# Minibinder interface with a bacterial ferredoxin

Target, a bacterial ferredoxin: MATHFVTLITPEGETRLECSEDLSILDTASAHGLALPAVCRGGACSACVAKQVAGEAPDQSEQSYLSDEEVEAGYVLLCVAYARGECSFETHKTAEYLEQLAAKEV

Starting binder: GLEKIYEDEEEGIYNYIEEISPNLEVSGSILRKKEGEYLVLIRVRRKRPKRIRDYIFRYRNMSLDEVVRRADREAERAVEDFRQ

Backbone model:
Amino acid sequence: MATHFVTLITPEGETRLECSEDLSILDTASAHGLALPAVCRGGACSACVAKQVAGEAPDQSEQSYLSDEEVEAGYVLLCVAYARGECSFETHKTAEYLEQLAAKEV
Amino acid sequence: GLEKIYEDEEEGIYNYIEEISPNLEVSGSILRKKEGEYLVLIRVRRKRPKRIRDYIFRYRNMSLDEVVRRADREAERAVEDFRQ
């Protein structure tokens, strides 16, 4: 099974993980003892939102919370994101995500 | 009503969700900006065909418990508005 290096930039520091294409980035992090925000694990809430900062876009076709525009802007739900190449994310972005939505004024 | 599915008290993040039907969900995301001041996102999502509508609320001088109660009422209104 193919694997890819994923870098997670958290408030605690930077961690590099080898992620199988068949395991979500969140589940991989959990298996390595890195606690990331998540509870729904189905791509239906903003708890696990991260911002991609480098690399190949992950497969998050199962996510249903983020708009298409937000996905194109680099937002990712790590609970249903599967690596397809080397990539890097800033985690713990729920607050920043909510504030940017509020600033858009719809 | 909305049910809590996530809480991070240190960061002041609280997520709520309610499944209205298999094709329609409403979520409430609450961010504590500082003590007594909250930002709330109510998001109504229809899965097929996909449609998202957001409702933003800001509260000041208010406890979290009251913010949650208001979010619950605003979620009901948001679902009604979405369905018209």

All structures and binding outcomes here are predictions, with no measured affinities behind them.

## The sheet's middle and far strands

The candidate with L31I and I56M is a far poorer predicted binder than the starting design, which serves as the baseline. In the baseline, binder Leu31 on strand 3 rests against target Ala95 and Glu99, and Ile56 on strand 5 against target Ala102, all helical positions. Both changes keep the side chain nonpolar but alter its shape. The candidate cannot be placed reliably on the target, and the two effects cannot be separated.

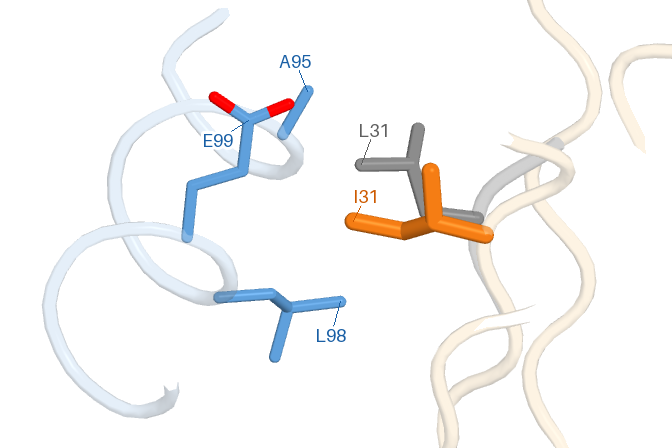
L31I beside target Ala95, Leu98 and Glu99, with the old side chain gray, the new one orange and target residues blue. Throughout, dashed lines are the polar contacts of just the one model drawn; some don't hold up in repeat predictions, and the text doesn't count them.

R45Q with D54A comes out far behind in the prediction, again without a trustworthy pose. Binder Arg45 on strand 4 normally hydrogen-bonds to the backbone of target Ser64 and lies against Tyr65, while Asp54 on strand 5 only grazes target Leu101. Shorter, uncharged glutamine may not reproduce the arginine's hold, though D54A could also contribute.

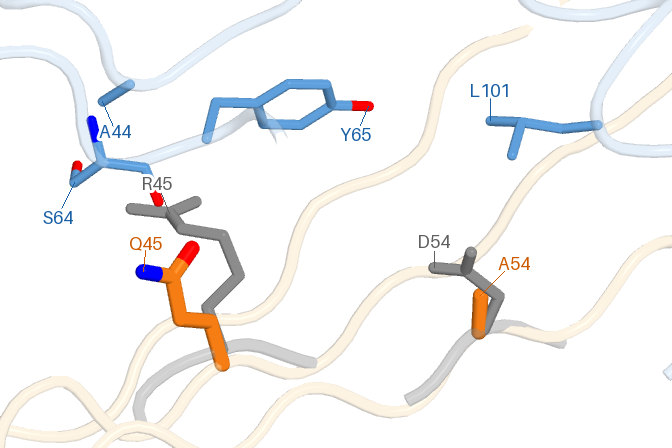
R45Q and D54A laid onto the baseline pose, near target Ser64, Tyr65 and Leu101.

Combining N15D and S29T gives a poorer predicted binder. On strand 2, binder Asn15 skims target Cys45, Ser46 and Ala47, and aspartate forms a hydrogen bond to Ser46. On strand 3, threonine keeps the serine's contact with target Leu98. Binder Arg45, however, leaves target Tyr65, a loss that may outweigh the new bond.

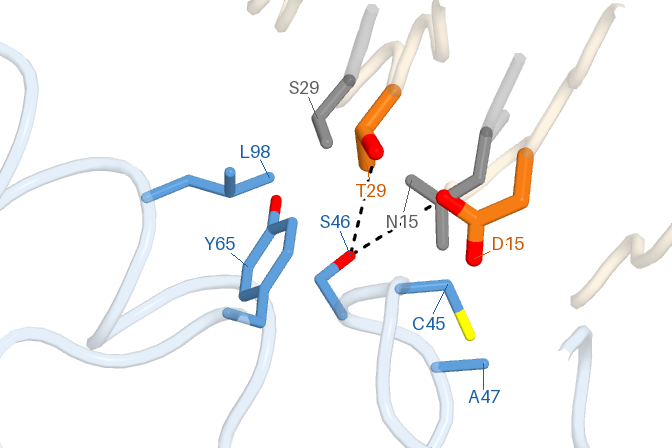
S29T and N15D with target Cys45, Ser46, Ala47, Tyr65 and Leu98.

## The target's Ser64 to Asp68 stretch

I52L alone puts the candidate behind in the prediction. Binder Ile52 on strand 5 sits against target Ser67, whereas leucine only brushes Ser64 and Tyr65. Binder Arg45 also loses its contacts with Ser64 and Tyr65, and Lys50 its hydrogen bond to the backbone of target Leu66. Isoleucine's shape appears to help keep this whole group in register.

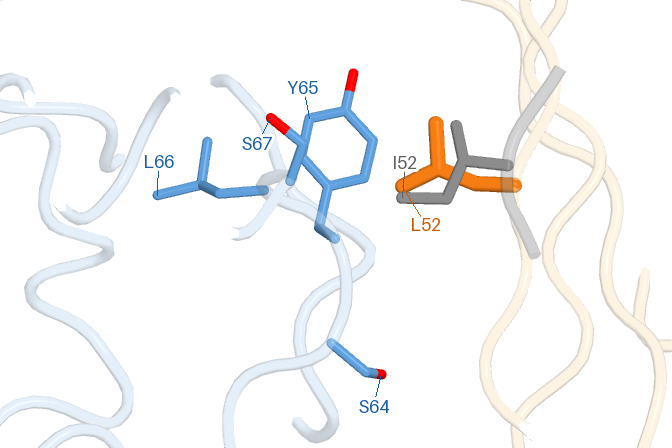
I52L beside target Ser64, Tyr65, Leu66 and Ser67.

With K50R and I56F, the binder is a much poorer one in the prediction. Arginine at loop position 50 keeps the backbone bond to target Leu66 and touches Ser64, but lacks the lysine's salt bridge to Asp68. Phe56 spreads from target Ala102 onto Leu101 and Glu105. Meanwhile binder Arg45 loses its bond to target Ser64, and Ile52 leaves Ser67. Extra helix coverage does not seem to repay the disruption at the loop.

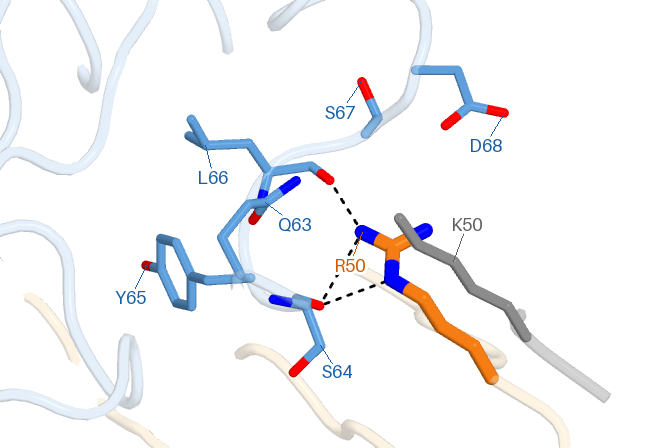
K50R with target Ser64, Leu66, Ser67 and Asp68.

## Across the sheet

Y6F paired with D54Q falls far behind in the prediction. Binder Tyr6 on strand 1 lies on target Pro37, Val39 and Ala47, and phenylalanine removes only its hydroxyl. Glutamine removes the charge of Asp54, which has just a faint contact with target Leu101. No reliable complex emerges, and the old contacts do not explain why.

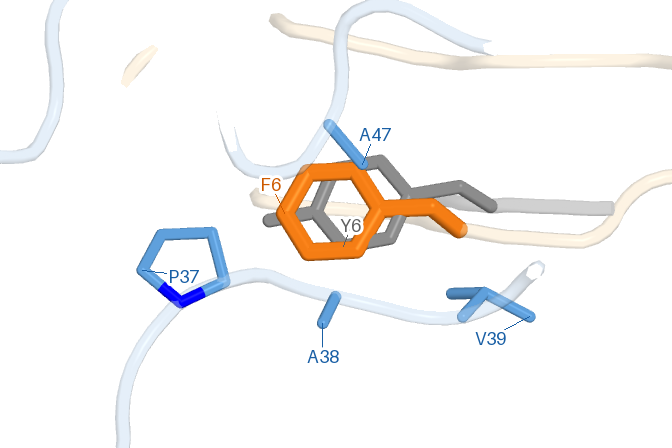
Y6F near target Pro37, Ala38, Val39 and Ala47.

L31Q and R43Y together make a far poorer predicted binder, with no dependable placement. Binder Arg43 on strand 4 lies against target Tyr65, hydrogen-bonds to its backbone and to Tyr97, and forms a salt bridge with Glu70. Tyrosine cannot supply that charge, and Gln31 puts a polar group where leucine meets target Ala95 and Glu99. Either could be costly.

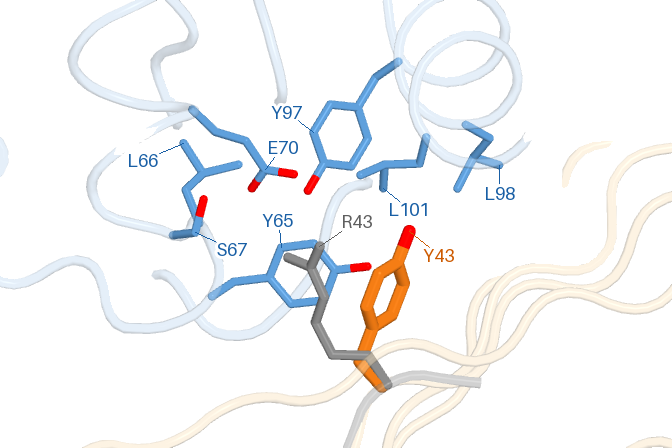
R43Y laid onto the baseline pose, near target Tyr65, Glu70 and Tyr97.

The single change S27F leaves the candidate far behind in the prediction. Binder Ser27 on strand 3 hardly reaches target Tyr65, and phenylalanine settles against Ala44. Binder Ile5 then loses target Cys45, and Arg45 loses Tyr65, suggesting that the ring is too bulky and displaces its neighbors.

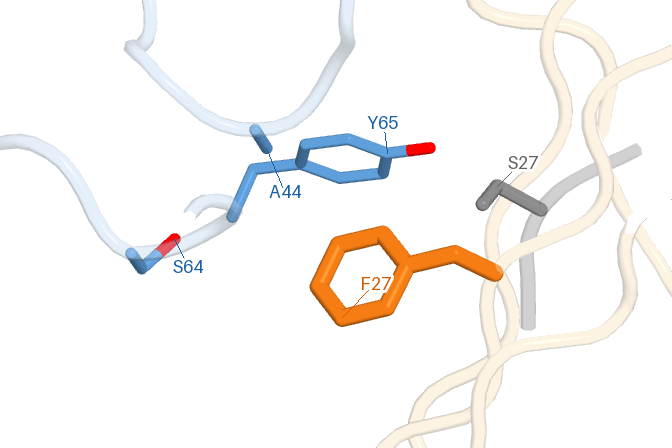
S27F with target Ala44, Ser64 and Tyr65.

S29Q plus I52Y is a poorer predicted binder. Binder Gln29 stays on target Leu98 and adds a hydrogen bond to Ser46, while Tyr52 keeps only a glancing contact with Ser67. Binder Asn15 gains target Val39, but Ile5 loses Cys45, Tyr6 loses Ala47, and Arg43 loses its salt bridge to Glu70. The larger side chains may shift how the sheet sits.

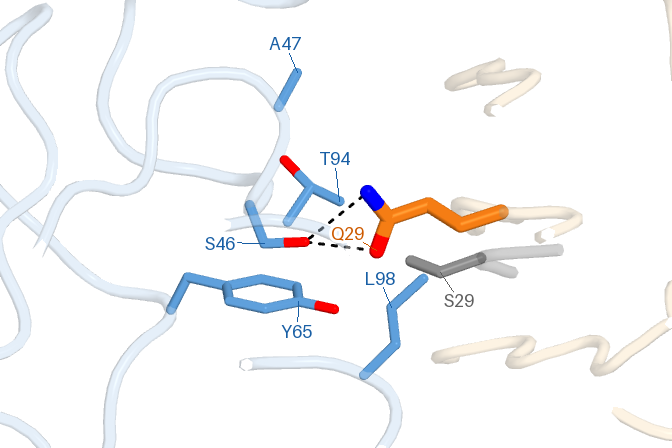
S29Q with target Ser46, Ala47, Tyr65 and Leu98.

## The rim of the interface

R60K leaves the prediction about level with the baseline and is not kept. Neither side chain at this strand 5 position makes a lasting contact with the target, and the positive charge is preserved.

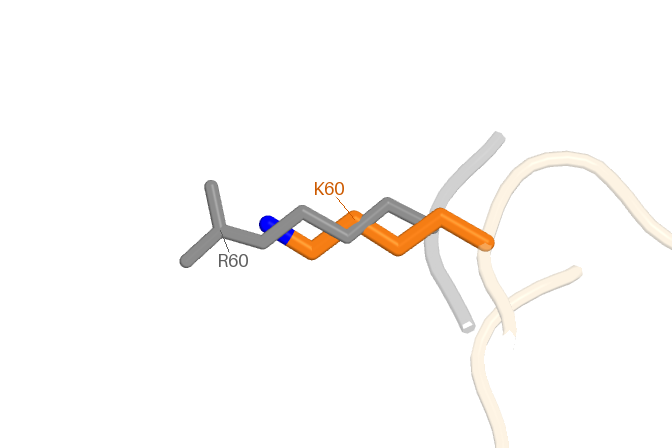
R60K, with no target residue close enough to draw.

For E25I with D54V, the outcome is a much poorer predicted binder that cannot be positioned with confidence. Binder Glu25 on strand 3 only grazes target Ala44, as Asp54 does Leu101, so the contacts offer little explanation. Every candidate replacing Asp54 has lost its pose, which hints that it matters, but each carries a second change.

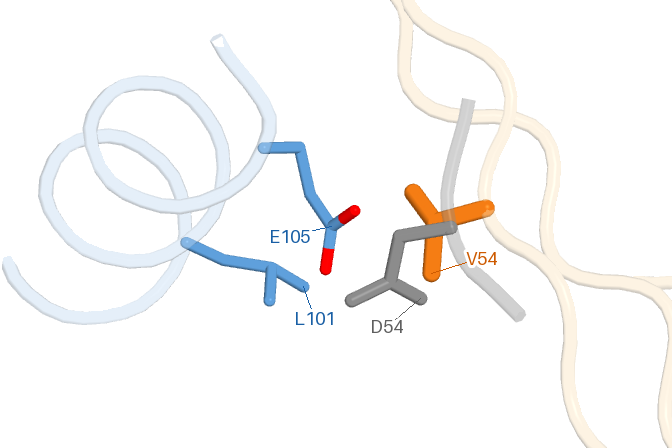
D54V near target Leu101 and Glu105.

K33D and I56M come out behind in the prediction. Binder Lys33 on strand 3 lightly touches target Glu99, while aspartate makes no steady contact and brings a like charge to that area. Met56 keeps target Ala102 and adds Glu105, and binder Asn15 gains a hydrogen bond to target Ser46. The charge reversal is a plausible cost, though methionine is not cleared.

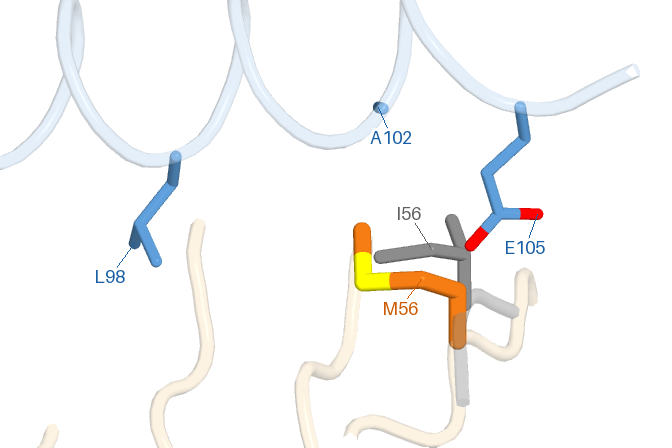
I56M with target Leu98, Ala102 and Glu105.

## Loop contacts and the first two strands

N15I makes a better predicted binder and becomes the baseline. Where binder Asn15 only skims target Cys45, Ser46 and Ala47, isoleucine sits firmly against Ala47. This patch seems to reward nonpolar contact more than the hydrogen bond made by aspartate in the earlier pair.

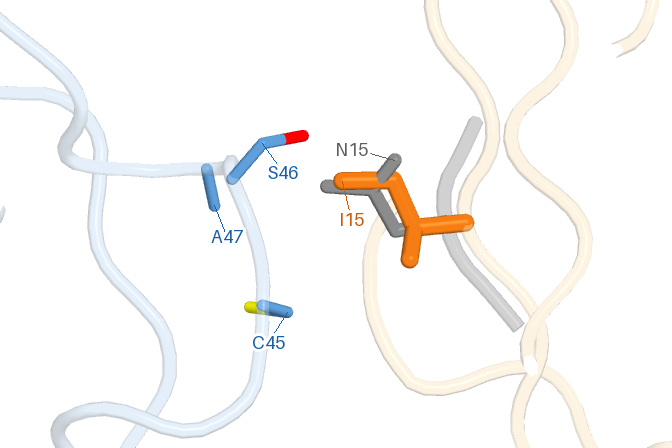
N15I beside target Cys45, Ser46 and Ala47.

On this baseline, K50F comes out behind in the prediction. Binder Phe50 touches target Ser64 but gives up both the bond to the Leu66 backbone and the salt bridge to Asp68. Binder Ile5 also loses target Cys45, Arg43 its bridge to Glu70, and Arg45 its bond to Ser64. As with K50R, the lost Asp68 pairing may be part of the cost.

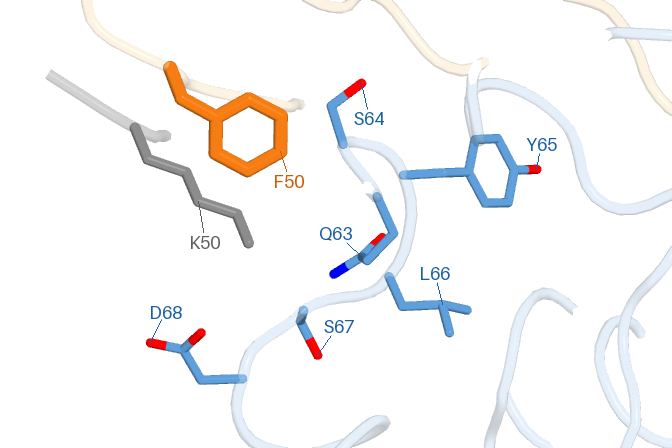
K50F with target Ser64, Leu66, Ser67 and Asp68.

I15L with I56L is roughly even in the prediction, so the baseline stays. Binder Leu15 keeps target Ala47, and Leu56 keeps Ala102 and Glu105, both of which Ile56 touches in this baseline. Although binder Leu39 loses target Glu99, the two positions appear to tolerate leucine together.

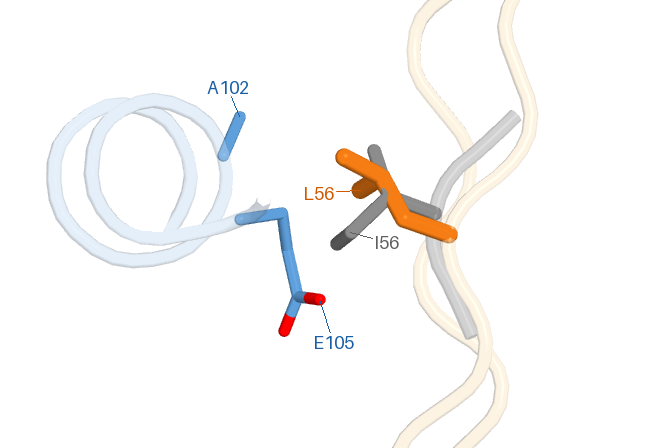
I56L beside target Ala102 and Glu105.

Y6F with E11R comes out ahead in the prediction, and both changes are kept. In this baseline, binder Tyr6 lies on target Ala38, Val39 and Ala47, and phenylalanine adds Pro37. In a binder loop, Glu11 has no steady partner, while arginine reaches target His92. Either gain may be responsible. The result also casts suspicion on D54Q in the earlier Y6F pair, although the background differs.

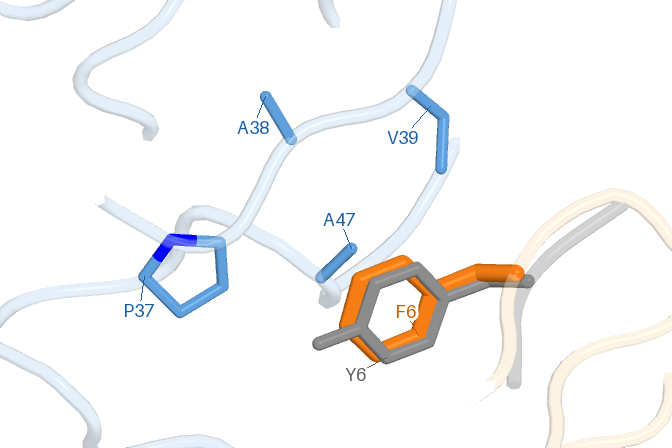
Y6F with target Pro37, Ala38, Val39 and Ala47.

## What the target wants

The best design carries Y6F, E11R and N15I, and is a far better predicted binder than the start, with a confidently modelled interface.

Final binder: GLEKIFEDEERGIYIYIEEISPNLEVSGSILRKKEGEYLVLIRVRRKRPKRIRDYIFRYRNMSLDEVVRRADREAERAVEDFRQ

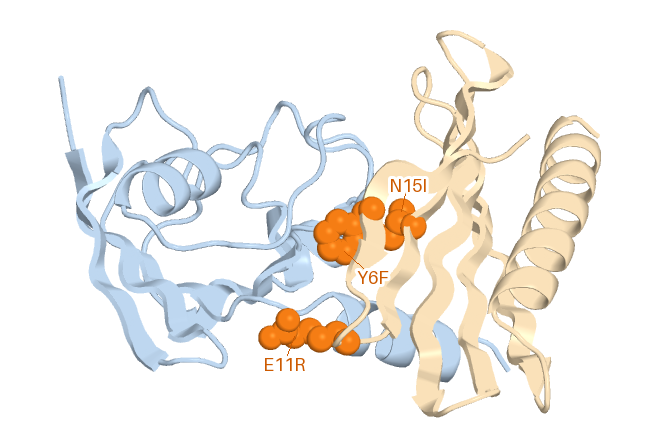
The final complex, with the target pale blue, the binder pale orange and side chains that differ from the start as orange spheres.

The predictions favor nonpolar side chains over the target's Pro37 to Ala47 loop region: binder Ile5, Phe6 and an aliphatic residue at 15, the one gain isolated by a single change. Binder Ile13, Leu31, Leu39, Leu41 and Ile or Leu at 56 cover the helical face from target Thr94 to Ala102, with the small Ser29 against Leu98.

Along target Ser64 to Glu70, they favor keeping binder Arg43, Arg45 and Lys50 for backbone hydrogen bonds and the salt bridges to Glu70 and Asp68, with Ile52 on Ser67. At the edges, binder Arg11 meets target His92, and Glu25 pairs with target Arg41 in the final model.

The predictions argue against bulk at binder position 27 and against replacing Lys50 or Ile52. Paired changes also suggest caution with Leu31, an acid at 33, and removing Asp54, even though it ends up near the like-charged target Glu105. New contacts tend not to pay when those along the Ser64 to Glu70 stretch are lost.